# Design review: a helical minibinder against a bacteriocin immunity protein

The site on this bacteriocin immunity protein from Lactobacillaceae posed a problem of mixed chemistry. Hydrophobic side chains lay among small hydroxyl groups and charged residues, so a binder had to cover the greasy surface without leaving nearby polar groups short of partners.

Target sequence: MEVSKMNKRASLWSQMDELIKSEELSAEEKKILSDAKTQLNNNVDDEKVAAQLKSRLSFLSIKGSLSATVVPLFTELSRLYLGYGRRGNISIN

Starting binder, 65 residues: MKKRLIRLIVANKKTANTLEQIKMYLERKDGKGTDPDIQYTVRQIEEAIADHFASVSELEKMLAA

Predicted complex (target, then binder):
């Protein structure tokens, strides 16, 4: 069960790596995605990286600056990182 | 504990609202409903929205316990 979710998260980050190379993204979008990649490479917790990435992409969407090309990434990111861990495993501070 | 649950509920609702806005934009762009790439993306967005409200429902149960 959890292996399937972990595989989907790994696939998401690989899709992000490919998007960073795309000519269809704005400089702002590439910066946002590149910053997220750098945080993952620095071993920042993926839940934290995802939360920040969601926030930054949401802001672009509100500004009308989110490319249609990035929308599938944002959608899958939002599904894989709901902000409370696995069901029944939420860490409540 | 209740503060964190409330923040998560708010965050999920906010993300669902963002997804709804994106969906509406894509639907206006494909006004005739004929672009298969847009149609696929809209369906993924609908599923994501449903996931967020299911999460809100679960979080609200936790808050009520």
């Amino acid at each position: 069960m959890e292996v399937s979710k972990m595989n989907k998260r790994a696939s998401l980050w690989s899709q992000m790596d490919e998007l960073i190379k795309s000519e269809e993204l704005s400089a702002e979008e590439k910066k946002i995605l590149s910053d997220a990649k750098t945080q993952l490479n620095n071993n920042v917790d993926d839940e934290k990286v995802a939360a920040q990435l969601k926030s930054r992409l949401s802001f672009l969407s509100i500004k009308g600056s989110l490319s249609a090309t990035v929308v599938p990434l944002f959608t899958e990111l939002s599904r894989l990182y709901l902000g409370y861990g696995r069901r029944g495993n939420i860490s409540i501070n | 504990m209740k503060k964190r649950l409330i923040r998560l509920i708010v965050a999920n609702k906010k993300t669902a609202n963002t997804l709804e806005q994106i969906k509406m934009y894509l639907e206006r762009k494909d006004g005739k409903g004929t672009d298969p790439d847009i149609q696929y993306t809209v369906r993924q967005i609908e599923e994501a929205i449903a996931d967020h409200f299911a999460s809100v429902s679960e979080l609200e149960k936790m808050l009520a316990a």

A structure prediction model supplied every structure and binding outcome described here, and none was measured in an assay.

In the starting design, the binder's first helix laid T18, L19 and I22 against target F74. Its second helix ran past target V71, T75, S78 and L82, with binder E47 and D51 forming salt bridges to target R79. Each candidate was made from the parent, meaning the best design up to that point.

## The surroundings of target R79 and L82

The first candidate combined R4T and E47Q. Binder R4 had no consistent partner, while E47 paired with target R79. Against the target, this variant was predicted to perform worse than the parent, and its position could not be modelled reliably. Losing the charge opposite R79 was a plausible cause, although the two edits could not be separated.

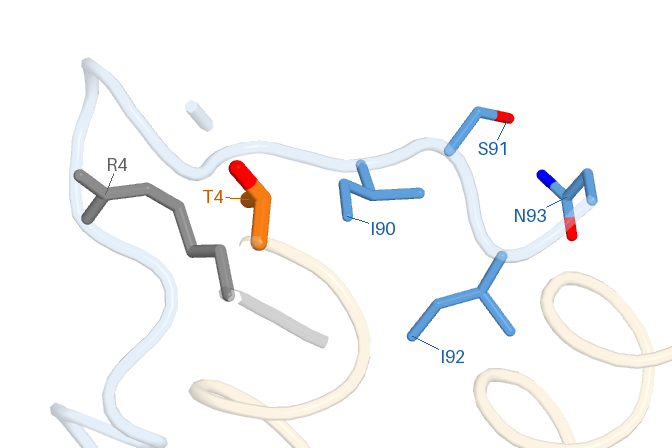
The R4T edit near target I90, S91, I92 and N93, with the old side chain in gray, the new one in orange and target residues in blue. Each close-up shows one of several predicted models, with close polar atoms joined by dashes; the discussion ignores those that don't recur across predictions.

H52R replaced a binder histidine that rested against target S78 and L82. Judged against the parent, it conferred greatly diminished predicted binding, with no dependable placement on the target. A long, positive side chain may have fitted poorly so close to target R79.

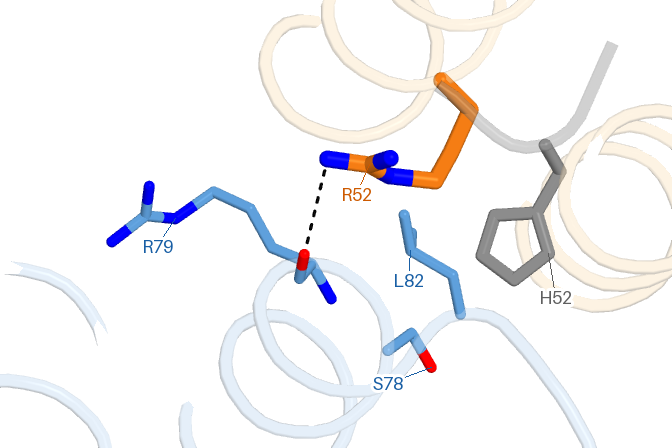
The H52R edit with target S78, R79 and L82.

## The helical face from target S58 to R79

I22Y came together with A54D. Binder I22 sat among target S61, V71 and F74, whereas A54 made no lasting contact. The variant showed much poorer predicted binding and no well-defined complex. Tyrosine may have been too bulky for the patch, though aspartate could also have destabilized the binder's second helix.

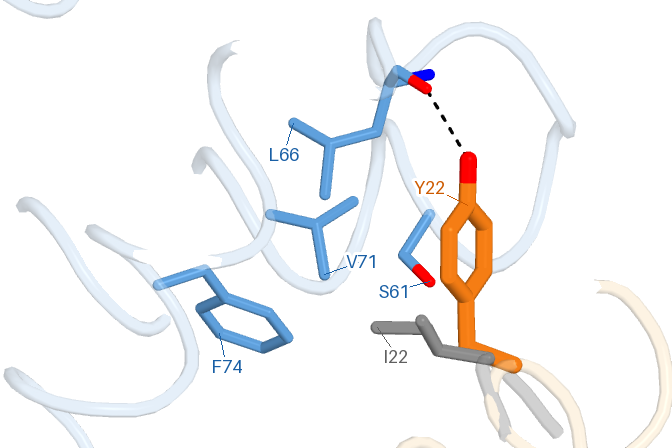
The I22Y edit among target S61, L66, V71 and F74.

The next candidate paired R4I, at a position without a regular partner, with A48I, where the binder's alanine lay against target R79. It was predicted to be a far weaker binder than the parent, and its docking was uncertain. A branched side chain at position 48 might have crowded the target helix, but R4I could have contributed.

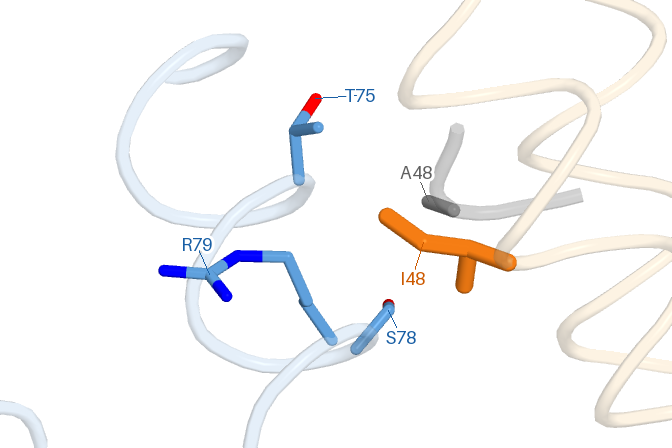
The A48I edit opposite target T75, S78 and R79.

M1L and A48Y modified binder residues that touched target I92 and R79, respectively. Predicted affinity fell sharply, and no convincing arrangement emerged. This again suggested limited room at position 48, although the accompanying edit left that unproven.

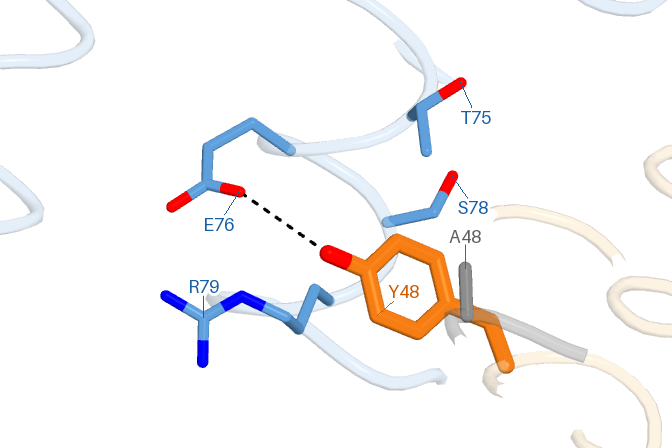
The A48Y edit with target T75, E76, S78 and R79.

T41Y enlarged a binder residue lying against target V71, while D51M removed a carboxylate paired with target R79. The variant was predicted to perform far worse than the parent and could not be placed with confidence. Either the added bulk or the missing salt bridge could have been responsible.

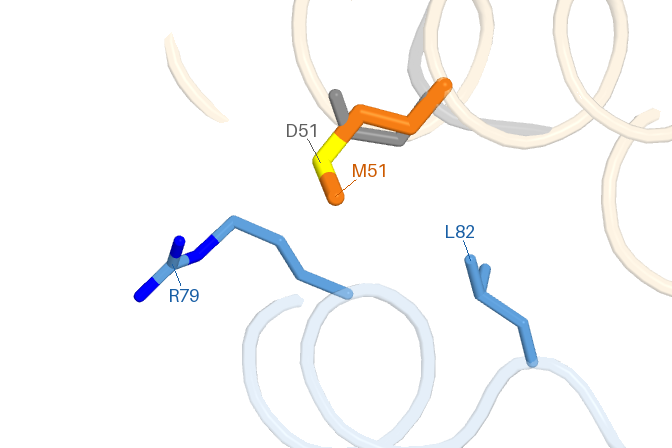
The D51M edit beside target R79 and L82.

T18N changed the binder threonine that nestled against target S58 and F74. Relative to the parent, it conferred much weaker computed binding, leaving the bound geometry unresolved. Threonine offers a methyl group and a hydroxyl on a short branch, a combination that probably suited adjacent phenylalanine and serine better than an amide did.

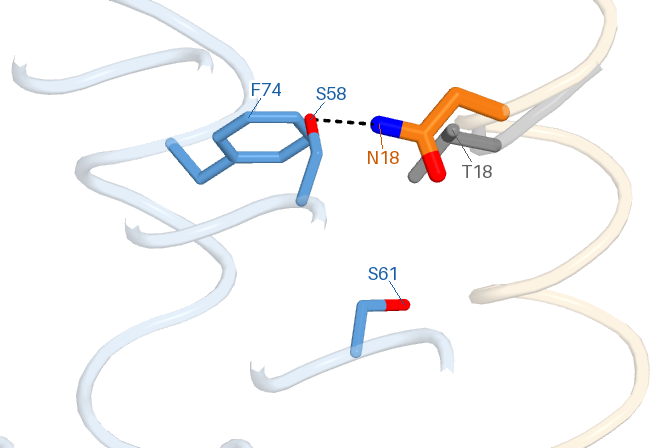
The T18N edit with target S58, S61 and F74.

## The target's C-terminal loop

R4L altered only the binder arginine that had no persistent target contact. The variant showed poorer predicted binding. The leucine just grazed target I90, and binder L8 lost its packing against target Y84. Arginine may therefore have helped indirectly, perhaps by influencing how the start of the helix lay along the loop.

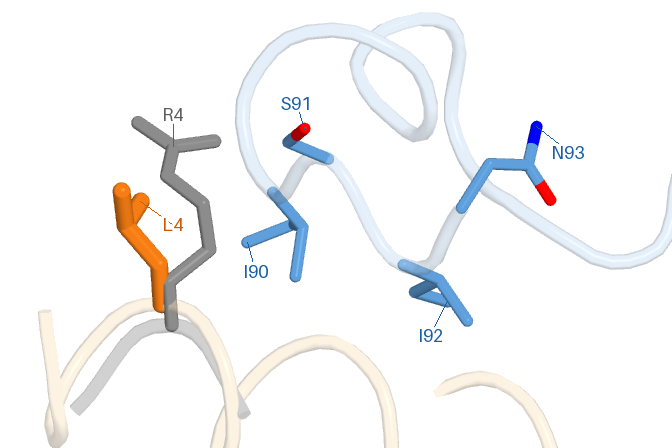
The R4L edit near target I90, S91, I92 and N93.

S55A removed the hydroxyl from a binder serine that only brushed target L82 and Y84. This variant was predicted to be a far stronger binder than the parent. The alanine settled against L82. A small nonpolar group probably suited that hydrophobic surface better, and alanine's preference for helices may also have helped. S55A was carried forward into the new parent.

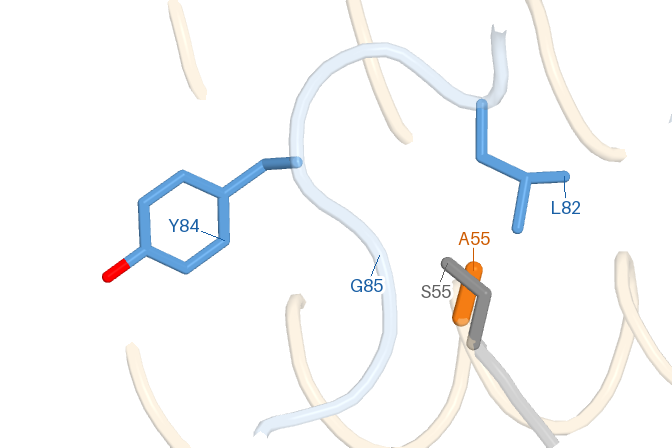
The S55A edit beside target L82, Y84 and G85.

## The contact face of the binder's second helix

E47I exchanged the binder glutamate paired with target R79 for a hydrophobic residue. Modelled affinity dropped steeply. Isoleucine still touched R79 but could not form the salt bridge, and binder A55 lost its contact with target L82. Nonpolar contact appeared to be a poor substitute for charge pairing here.

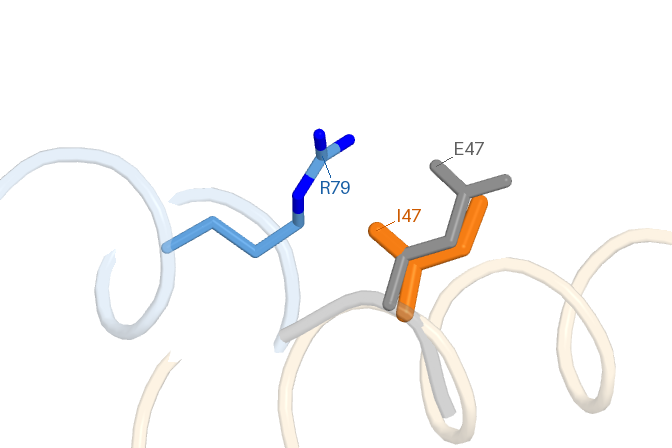
The E47I edit opposite target R79.

H52L put leucine in place of the binder histidine lying against target S78 and L82. Against the target, it was predicted to perform far worse than the parent. Leucine retained the contact with L82 but not with S78, and the binder shifted. The position seemed to need something that hydrophobicity alone did not supply, possibly a polar group near S78.

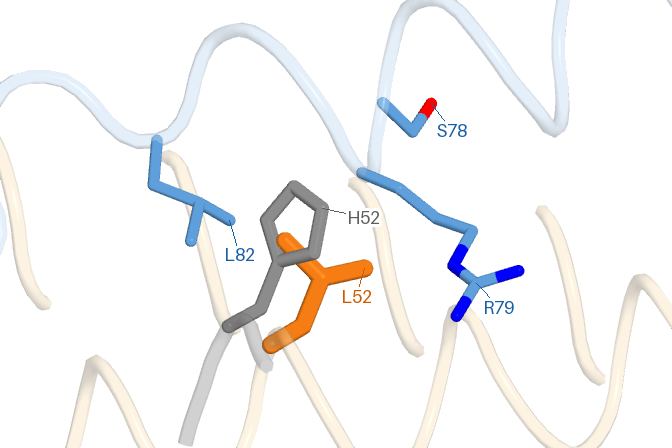
The H52L edit with target S78, R79 and L82.

A55R introduced a long, charged side chain where the binder's alanine met target L82. Judged against the parent, it greatly reduced predicted binding. The arginine touched both L82 and Y84, and binder M1 gained contact with target I92, so the contacts did not explain the loss. One possibility was the cost of holding a charge against a hydrophobic surface.

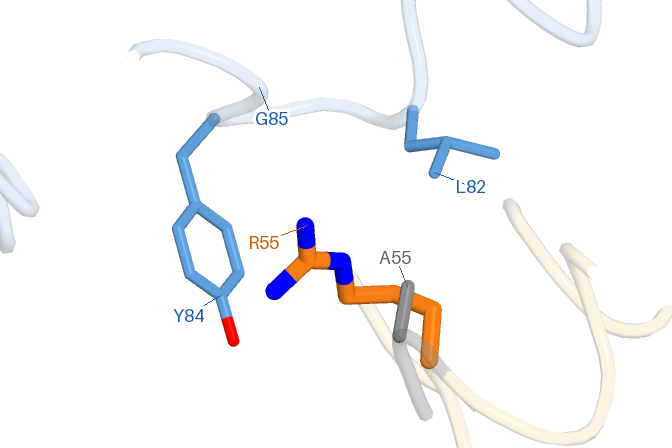
The A55R edit beside target L82, Y84 and G85.

A48S and D51N changed binder residues that engaged target R79, the first through packing and the second through a salt bridge. The variant showed much poorer computed binding, with no trustworthy bound structure. Both edits roughly preserved size, which pointed to chemistry: added polarity at position 48, lost charge at position 51, or both.

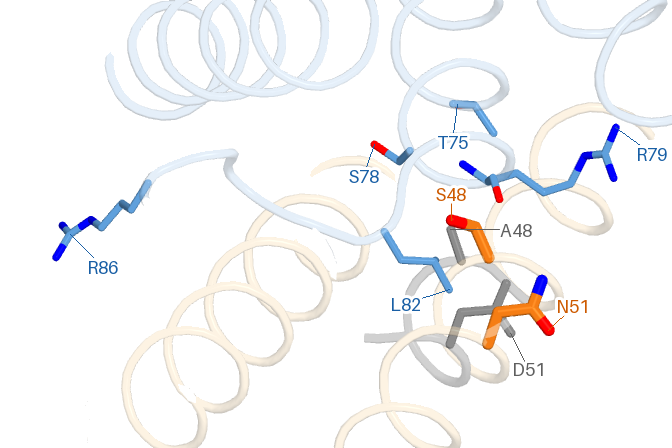
The A48S and D51N edits with target T75, S78, R79, L82 and R86.

Q44E placed a negative charge where the binder's glutamine hydrogen-bonded to target R79. In predicted binding, the variant was about the same as the parent. Glutamate formed a salt bridge with R79 but also approached the like charge of target E76, while binder M1 picked up contact with target I90. Attraction and repulsion may have cancelled, and the edit was not kept.

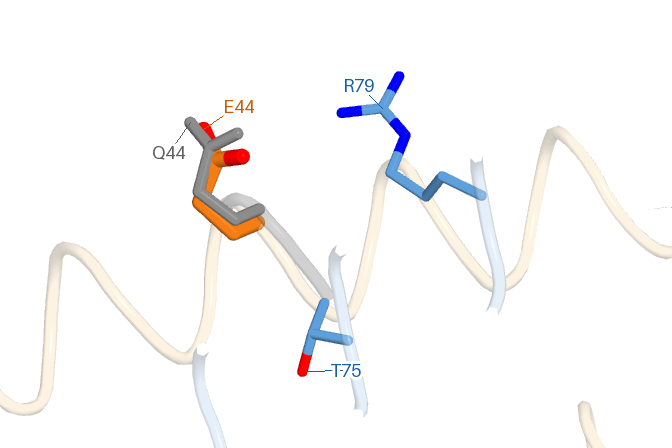
The Q44E edit near target T75 and R79.

## The patch around target F74

T15L modified a binder threonine that lightly touched target F74 and S78, and E47S shortened the glutamate paired with target R79. Predicted affinity fell a long way. The leucine packed against target K54 and F74, and the serine hydrogen-bonded to R79. Binder L19 also gained contact with target T75, and binder H52 a hydrogen bond to target S78. The lost salt bridge may have outweighed these additions, consistent with E47I, but the effect of T15L alone remained unknown.

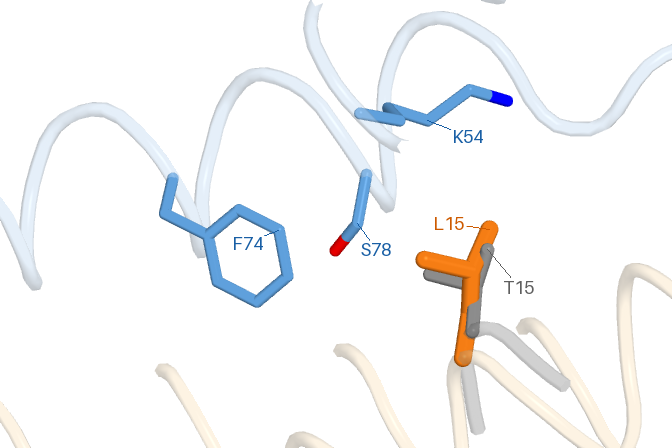
The T15L edit with target K54, F74 and S78.

T18F and L26A were tried together. Binder T18 had lain against target S58 and F74, while L26 only skimmed target V71. The variant was predicted to perform much worse than the parent, and its orientation was unreliable. Phenylalanine may have overfilled a space suited to threonine, although trimming L26 could also have mattered.

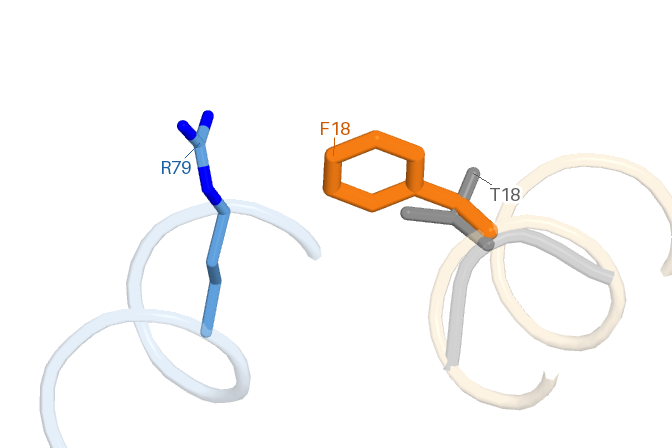
The T18F edit with target R79, shown with the old binder superimposed on the new pose.

## The surroundings of target S78

D37E lengthened a binder residue with no stable target contact, and H52N replaced the histidine resting on target S78 and L82. Judged against the parent, the pair conferred improved predicted binding. E37 still had no steady partner, but N52 hydrogen-bonded to the backbone of S78. On the binder's first helix, T15 gained packing against target S78, T18 a hydrogen bond to target S58, and L19 contact with target T75. The compact amide may have let both helices seat more closely, although neither edit was tested alone. Both were carried forward.

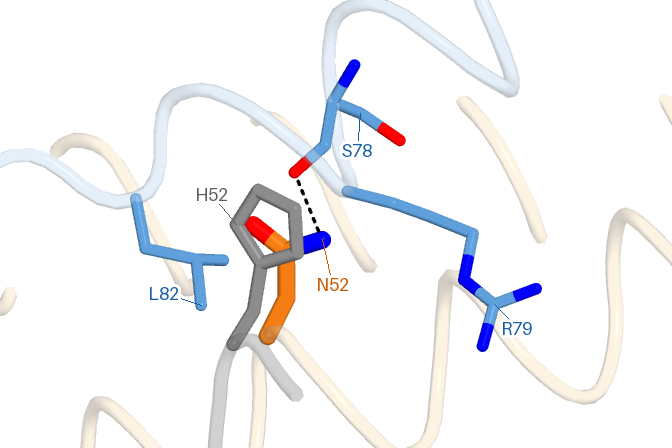
The H52N edit with target S78, R79 and L82.

N52M replaced the binder asparagine that bonded to the backbone of target S78. The variant showed far poorer predicted binding than its parent. Methionine lay against S78 without that hydrogen bond, and binder T15 lost its packing on the same residue. Together with the arginine and leucine results, this suggested that position 52 favored a compact side chain capable of hydrogen bonding.

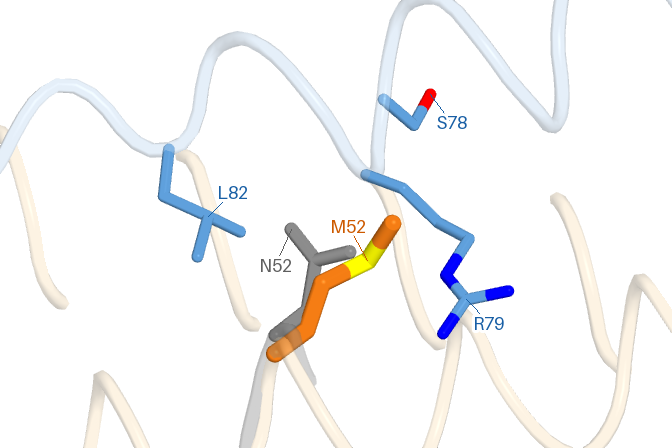
The N52M edit with target S78, R79 and L82.

## The interface as a whole

The best design carried D37E, H52N and S55A. It was predicted to bind far better than the starting design, and its interface was modelled with confidence.

Final binder sequence: MKKRLIRLIVANKKTANTLEQIKMYLERKDGKGTDPEIQYTVRQIEEAIADNFAAVSELEKMLAA

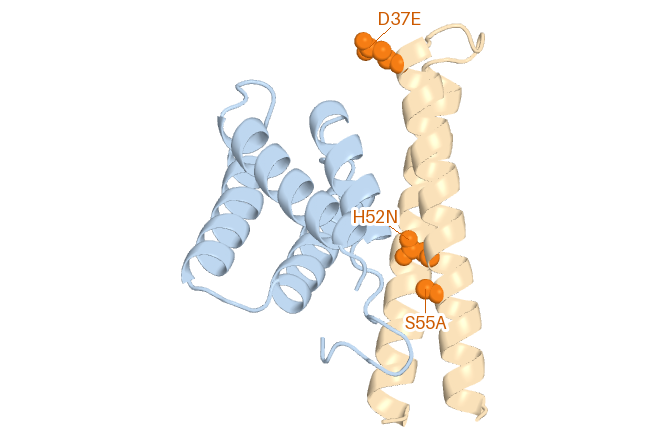
The whole final complex, with the target in pale blue, the binder in pale orange and the side chains changed by D37E, H52N and S55A as orange spheres.

The predictions favored a binder that met target R79 with acidic side chains at positions 47 and 51 and a small alanine at 48. The evidence was clearest for E47, since positions 48 and 51 were changed only alongside other edits. A further acid at position 44, near target E76, brought no advantage. Toward the target's loop, the favored residues were a compact polar one at 52, with asparagine reaching the backbone of target S78, and a small nonpolar one at 55, where alanine lay against target L82 and Y84 in the final complex.

On the binder's first helix, the predictions favored keeping threonine at 18, between target S58 and F74, with aliphatic L19 and I22 covering the adjoining hydrophobic patch. Binder L8, N12, I45 and L59 also contributed contacts, to target G83, the L82 backbone, T75 and Y84 respectively, but like L19 they were never varied.

The predictions argued against removing the acids around target R79, placing long or hydrophobic side chains at binder position 52, putting arginine at 55, or replacing T18. With less certainty, they also disfavored added bulk at 22, 41 and 48. Even R4, which lacked a steady partner, was better left in place. Extra contacts alone did not ensure better predicted binding, which seemed to depend more on matching each side chain's size, polarity and charge to the surface opposite it.